# Side-chain swaps in a minibinder for a bacterial PDZ domain-containing protein

The target is a bacterial PDZ domain-containing protein.

Target sequence: MDKEKLSTVNSIFIESEIENIWWYLSTLEGWNNFLTDVAEHTENKNNNKIEIGDEVNFIIGELSNSSLCIILKEPNLIVFWDRYKGLLPDGTTRVYELHTSFELKQISEKLVKVTVKVDGYDTDEMMQWIRECGEMGWRQTLINLKCILELGLDLRNEIFNYPRIGVINYTATPEQLTEAKSPERGNYIRKVYSNSPSYHAGLIEGDIVTHINDKSVETYHKFVKALSSSSNRDHEVFLTIVRDGEILKKKIILTYDDQFTGMIDPAKTPLSEVEASRKEKSKIEDKQR

Starting minibinder: MITIEELIEEFLYFFDEDDELGKEFKEELEKVFEENDEMTEEVIEEIRQIILRFLRKRKQSFR

Predicted structure:
């Protein structure tokens, strides 16, 4: 039985000493200084360094993972075996395993190519969403690392805290376009969360979002860009969708609610408390339906 | 060193390049790169302050 696994690759060029970039990837403090809210050894260790065989807990908003360092070749390569736990707007969690490699290649005196490769994505629809989210997340994270090293700016909150509409969506497959009778490419709506802006606007599973504010959103990347750049004055967007061949326009009020953005401060509210709150809210909303 | 193309391409993620704020951001960055041959600490600080100022303007437009 052959089970195909998918991967993602992101690369960026950073003008820095390779050792400066390596510090961010190979130390707990480094991780906290460019991406993670929490980076700590699972055992009681006083060592800031990550060594082969170490297991590290990482938390980024509502996403957490326990990562085992399985390869370490300073200053060029660090590889983690990751066990992720992602909290969803309804209080349920998604668990999955990936391998993430960070490769630093000296290109010239002060120019380093940083490559992040993530392996192990299953091919089901929820894993497609996780893969496309992860691919974009690493692209944006590498840009932030470049900004930190070259400009002294940490923009992680600006990059990730964009408004949401309360769906699971990803780049529609040809089969999904055919199913919806959509002549245009777009984003497939896999799920609409209860009491979300999209729920109130009448989006349903299977809709193909082709445009946001008249900009084509053929890919997940374009969908995120359209939300991130949306008008600041009105906090609303207009979606063009295709549903069973019919073109519909929907007005949706954007939200910054951390239920949908995932921008949780774990130092302020533990993930277990957020999970319990979302589960309780989901039960109330289900009873009202 | 980060290029103007990279800044425009990635940072216009936060700004619609078809609206006034995005156009102003692009214009200010272009001016810095046109007026400076070398990425000195002073130029980097100017770029940093442009980015921070426009992100603040974006945040303040939420009402």
């Amino acid at each position: 039985m052959d089970k195909e696994k998918l991967s993602t690759v992101n690369s960026i060029f950073i003008e820095s000493e390779i050792e400066n970039i390596w510090w961010y990837l190979s130390t707990l403090e480094g991780w906290n200084n460019f991406l993670t809210d929490v980076a700590e050894h699972t055992e009681n260790k006083n060592n800031n360094k990550i060594e082969i065989g170490d297991e590290v807990n990482f938390i980024i908003g509502e996403l957490s993972n326990s990562s085992l360092c399985i390869i370490l070749k300073e200053p060029n390569l660090i590889v983690f075996w990751d066990r992720y736990k992602g909290l969803l707007p309804d209080g349920t969690t998604r668990v999955y395993e990936l391998h993430t490699s960070f490769e630093l290649k000296q290109i010239s005196e002060k120019l380093v190519k940083v490559t992040v490769k993530v392996d192990g994505y299953d091919t089901d629809e929820m894993m497609q969403w996780i893969r496309e989210c992860g691919e974009m997340g690493w692209r944006q994270t590498l840009i932030n690392l470049k900004c930190i090293l070259e400009l002294g700016l940490d923009l992680r909150n600006e990059i990730f805290n964009y408004p949401r509409i309360g769906v699971i969506n990803y780049t529609a497959t040809p089969e999904q376009l055919t199913e919806a009778k959509s002549p245009e490419r777009g984003n497939y709506i896999r799920k609409v969360y209860s009491n979300s802006p999209s729920y109130h606007a009448g989006l349903i599973e299977g809709d193909i979002v082709t445009h946001i504010n008249d900009k084509s959103v053929e890919t997940y990347h374009k969908f995120v860009k359209a939300l991130s750049s949306s008008s600041n004055r009105d906090h609303e967007v207009f979606l063009t969708i295709v549903r069973d061949g019919e073109i519909l326009k929907k007005k949706i009020i954007l939200t910054y609610d951390d239920q949908f953005t995932g921008m949780i401060d774990p130092a302020k509210t533990p993930l277990s408390e957020v999970e319990a709150s979302r589960k309780e809210k989901s039960k109330i909303e289900d009873k009202q339906r | 060193m980060i290029t103007i193309e990279e800044l425009i391409e990635e940072f216009l993620y936060f700004f619609d390049e078809d609206d006034e704020l995005g156009k102003e951001f692009k214009e200010e960055l272009e001016k810095v790169f046109e007026e400076n041959d070398e990425m000195t600490e002073e130029v980097i600080e100017e770029i940093r302050q442009i980015i921070l100022r426009f992100l603040r303007k974006r945040k303040q437009s939420f009402r």

All structures and binding effects described here are computed, not measured.

## Step 1: R58T

R58, in the binder's third helix, hydrogen-bonds to the backbone of target S228 and rests against N232. Swapping it for threonine is predicted to be harmful. T58 makes no lasting contact, the binder shifts, and its I47 leaves target L151. Threonine is probably too short to span the gap, and the starting design remains the current lead.

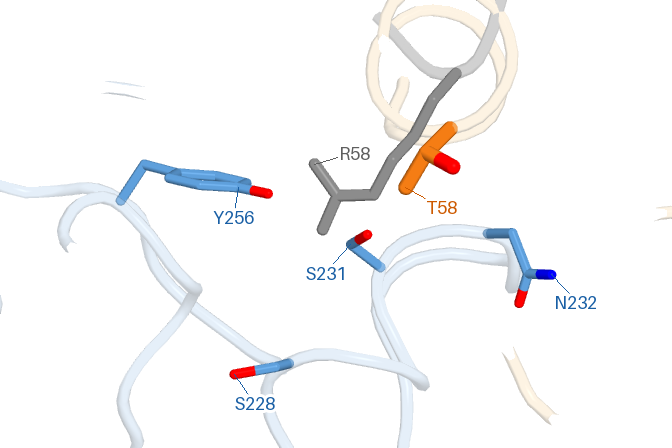
R58T near target S228, S231, N232 and Y256, with the old side chain gray, the new one orange and target residues blue. Here and below, any dashes link polar atoms that lie close in one sampled model; the text goes by what most predictions agree on, which may be fewer bonds.

## Step 2: R58M and F62M

Methionine replaces both R58 and F62, a binder tail residue lying against target N232, H235 and Y256. The pair is predicted to be harmful and is dropped. Neither methionine settles on the target. The missing arginine hydrogen bond may matter again, though the lost aromatic ring could also contribute.

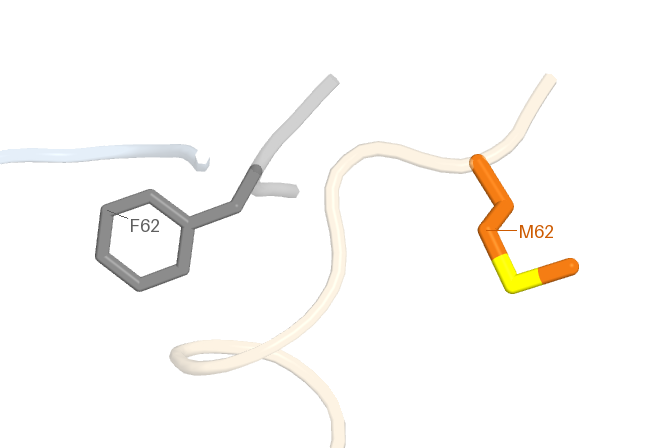
F62M, with the old binder laid onto the new pose and no target residue close enough to draw.

## Step 3: L7A and S61H

L7, in the binder's first helix, grazes target L151, while S61 in the tail brushes target N232 and R233. Together the swaps are predicted to be helpful, and this design becomes the current lead. H61 sits against target R233, while A7 only skims K146. The larger histidine plausibly adds useful packing, but neither swap is tested alone.

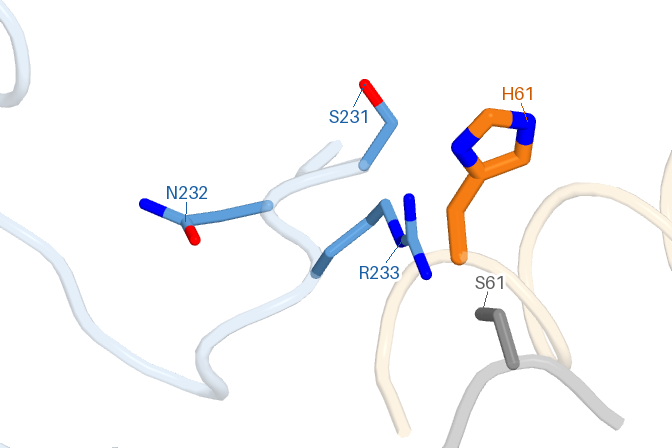
S61H beside target S231, N232 and R233.

## Step 4: F14Y

F14, in the binder's first helix, nestles among target I143, L155 and I159. Adding a hydroxyl is predicted to be very harmful. Y14 lies against target M136 and S228 instead, and binder D16 and D18 lose their salt bridges to target K215. The greasy patch probably accommodates a polar group poorly, so F14 stays.

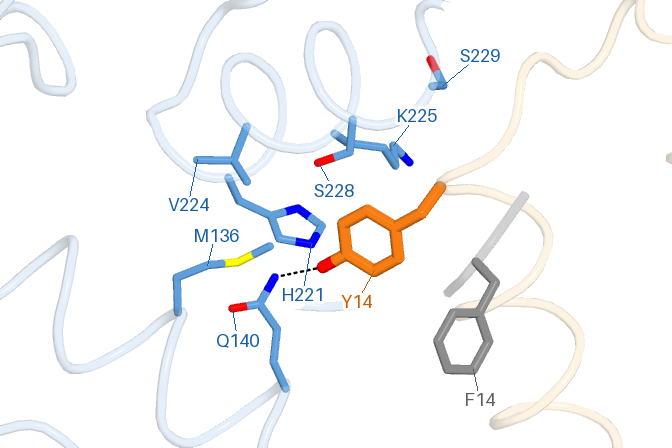
F14Y with target residues including M136, Q140, V224 and S228.

## Step 5: I2V

In the current lead, I2 near the binder's N-terminus makes only glancing contact with target E15. Trimming it to valine is predicted to be helpful, and the swap joins L7A and S61H. V2 just brushes target L111, so the contacts do not explain the gain.

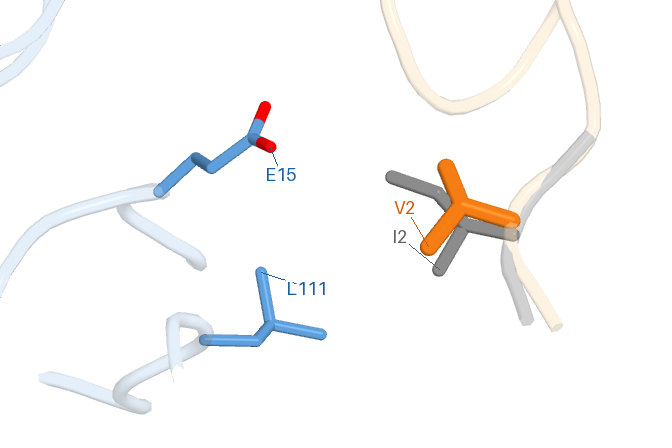
I2V near target E15 and L111.

## Step 6: F11Y and I44L

Binder F11, in the first helix, presses against target K146, C147 and L151. Binder I44, in the third, also meets L151. This combination is predicted to be harmful and is set aside.

L44 keeps its contact, while Y11 gains a hydrogen bond to target E150 but leaves C147. Binder R58 also loses its bond to target S228. The new hydrogen bond may not repay these losses, although the two swaps cannot be judged separately.

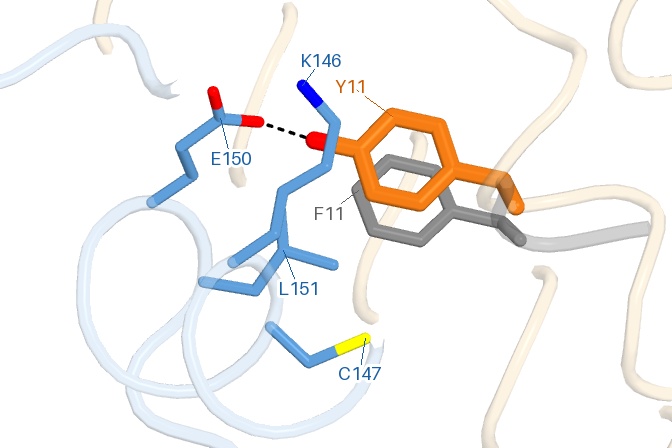
F11Y among target K146, C147, E150 and L151.

## Step 7: F15Q

F15, in the loop after the binder's first helix, forms a backbone hydrogen bond with target K225. Glutamine here is predicted to be severely harmful. Q15 merely grazes target K215, the binder moves, and its E10 and F11 lose their packing against target K146. The phenylalanine, which is retained, may support the loop's shape: a side chain can matter even when the contact runs through the backbone.

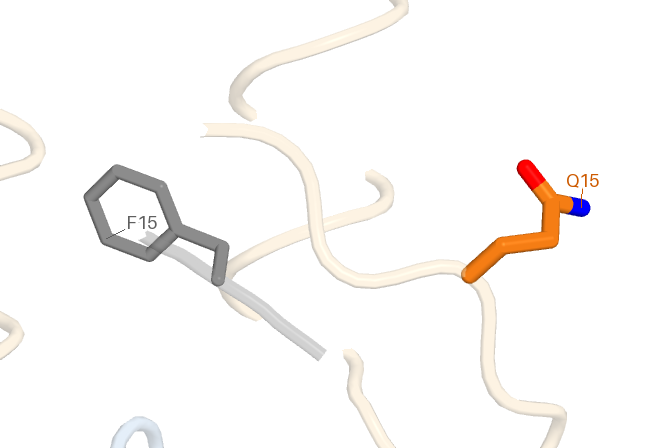
F15Q, with the old binder overlaid on the new pose and no target residue near enough to show.

## Step 8: F14R and D16A

These swaps alter binder F14, on the target's I143, L155 and I159 patch, and binder loop residue D16, which pairs with target K215. The prediction is that they are very harmful, and neither is kept.

In a shifted pose, R14 hydrogen-bonds to target I159, S228 and S229 but leaves I143 and L155. A16 has no stable partner. Both placing a charge at a hydrophobic site and removing a salt bridge are plausible costs.

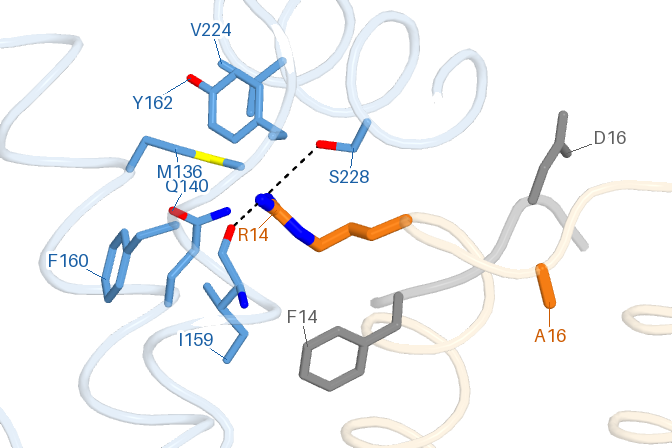
F14R and D16A with target residues including M136, I159, F160 and S228.

## Step 9: F11M and F14L

Non-aromatic hydrophobic residues replace binder F11, beside target K146, C147 and L151, and binder F14, beside target I143, L155 and I159. The result is predicted to be strongly harmful, so both rings stay. M11 touches only target L155, and L14 meets E158 and I159. Greasiness alone seems insufficient, with ring size or shape probably mattering at one or both positions.

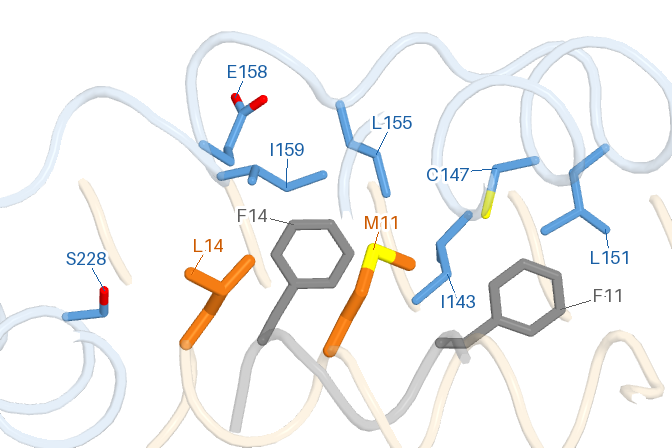
F11M and F14L with target residues including I143, C147, L155 and I159.

## Step 10: F11S and Q60Y

Binder F11 covers target K146, C147 and L151, whereas Q60 in the binder's tail has no regular partner. Changing both is predicted to be very harmful, and the current lead stands. Neither new residue holds on to the target, and binder F14 loses target I143. Small, polar serine probably leaves the ring's space unfilled, though Q60Y may share the blame.

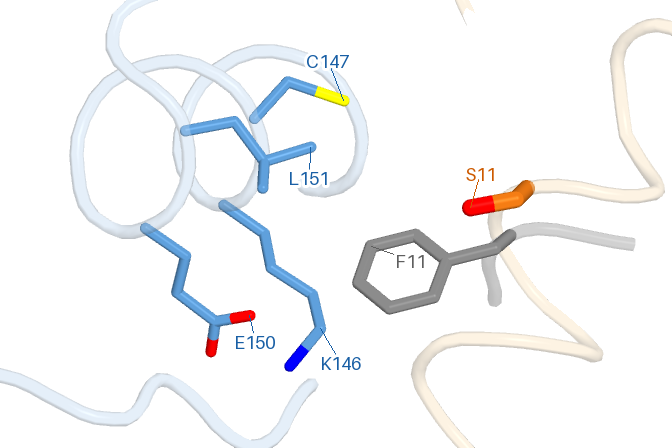
F11S facing target K146, C147, E150 and L151.

## Step 11: I51V

I51, in the binder's third helix, leans on target L153. Valine is predicted to be harmless, leaving the design about level. V51 still reaches L153, suggesting that the extra carbon is dispensable. With no clear gain, the current lead keeps I51.

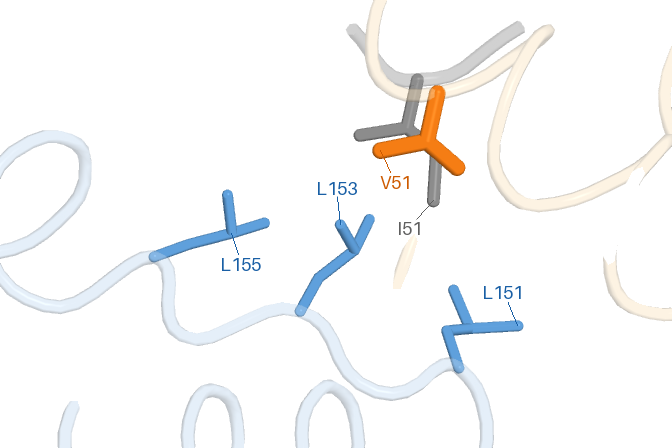
I51V beside target L151, L153 and L155.

## Step 12: Y13T and K59H

Y13, in the binder's first helix, contacts target M136, I143, K225 and S228, and hydrogen-bonds to Q140 and S228. Binder K59, in the tail, makes no persistent contact. These swaps are predicted to be highly harmful and are discarded.

T13 only skims target K225, H59 stays unengaged, and the binder shifts. Losing tyrosine is the likelier cause, since threonine has a hydroxyl but lacks the ring's reach and surface.

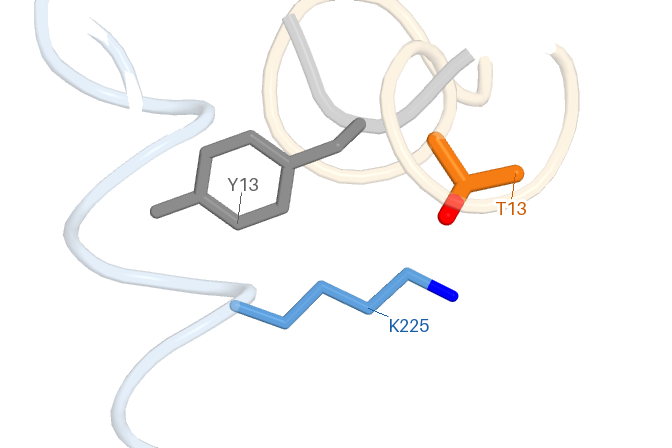
Y13T near target K225, with the old binder laid onto the new pose.

## Step 13: E10D

E10, in the binder's first helix, lies against target I12 and K146 and forms a salt bridge with R139. Shortening it is predicted to be harmless, with no real change, and the swap is not adopted. D10 keeps the packing and pairs with target K146 instead. Having two basic neighbors probably lets either acid find a partner.

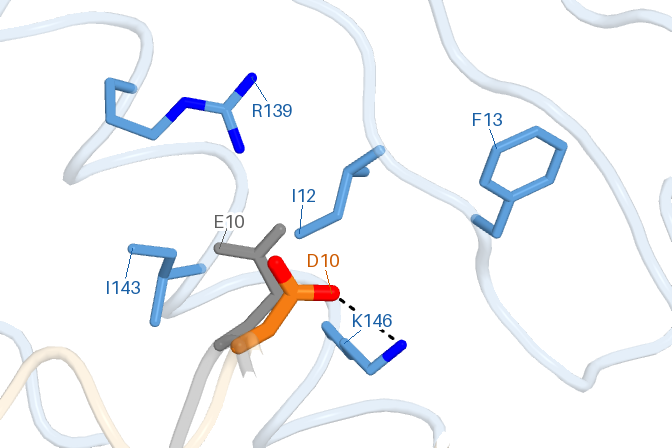
E10D among target I12, F13, R139, I143 and K146.

## Step 14: D16Q and I51E

Binder D16 forms a salt bridge with target K215, and binder I51 rests on target L153. The double swap is predicted to be very harmful and is rejected. The variant cannot be placed reliably on the target, so its contacts are unknown. Neutralizing one side of a salt bridge and setting a charge beside leucine could each contribute.

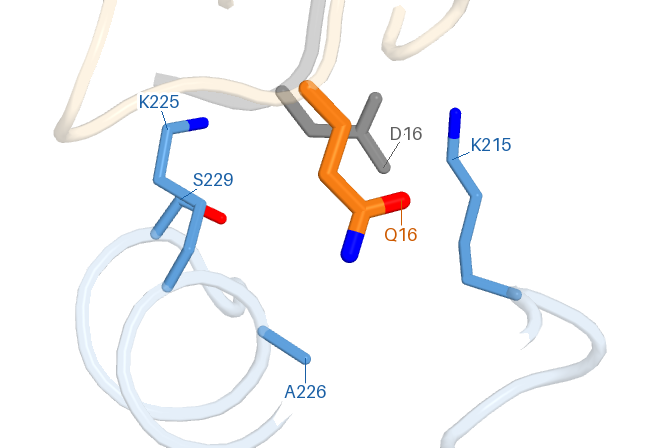
D16Q near target K215, K225, A226 and S229, with the variant laid onto the earlier design's pose.

## Step 15: K26R

K26, in the binder's second helix, has no consistent contact with the target. Arginine is predicted to be harmless but brings no advantage, so lysine stays. R26 is likewise unengaged, although binder F14 gains contact with target C147. Conserving charge away from the interface probably disturbs little.

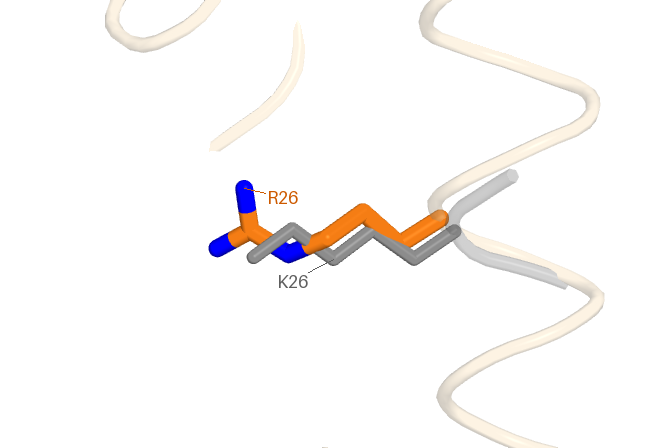
K26R, with no target residue within drawing range.

## Step 16: E9L and Q60G

Neither E9, in the binder's first helix, nor Q60, in its tail, steadily touches the target. Replacing both is predicted to be strongly harmful, and the current lead is unchanged.

The new residues also lack partners, yet binder E10, F11 and Y13 lose packing against target I12, K146 and S228, respectively. Direct contacts do not explain this. An exposed leucine or a more flexible tail might act indirectly.

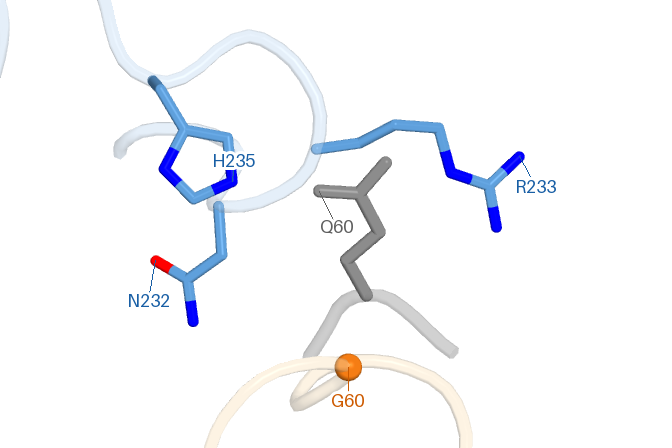
Q60G near target N232, R233 and H235.

## The design with I2V, L7A and S61H

The best design carries these three swaps. It is predicted to be far better than the start, with a confidently modelled interface.

Final sequence: MVTIEEAIEEFLYFFDEDDELGKEFKEELEKVFEENDEMTEEVIEEIRQIILRFLRKRKQHFR

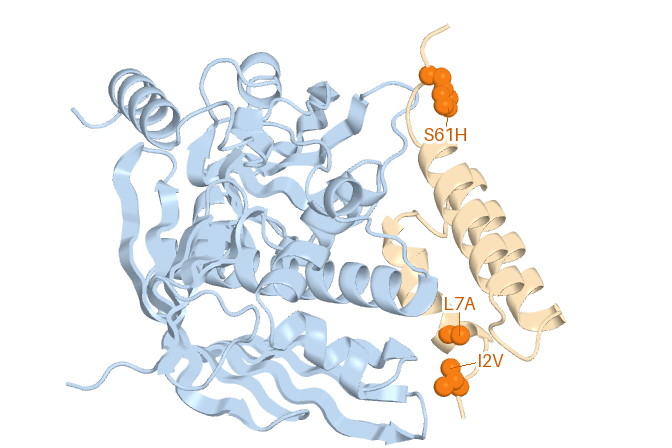
The final complex, with the target pale blue, the binder pale orange and the changed side chains V2, A7 and H61 as orange spheres.

## What this target wants

The predictions favor an aromatic face on the binder's first helix: F11 against target C147 and L151, F14 on target I143, L155 and I159, and Y13 combining packing with hydrogen bonds to target Q140 and S228. Binder position 10 accepts either acid. The following loop fares best with F15 retained, while its acidic D16 and D18 pair with target K215.

Along the third helix, the favored design lays hydrophobic I44, I47, I51, L52 and L55 over target L151, L153 and L155, with valine tolerated at 51. Binder R48 and R58 reach the target's backbone, though only R58 is tested.

The predicted gains come from the interface's edges, through valine at binder position 2 and alanine at 7 combined with histidine at 61. The predictions argue against shrinking the central rings, making them more polar or replacing R58. Designs that remove D16's charge or put a charge at 51 also fare badly, but that evidence, like the evidence for F11 and Y13, comes only from paired swaps.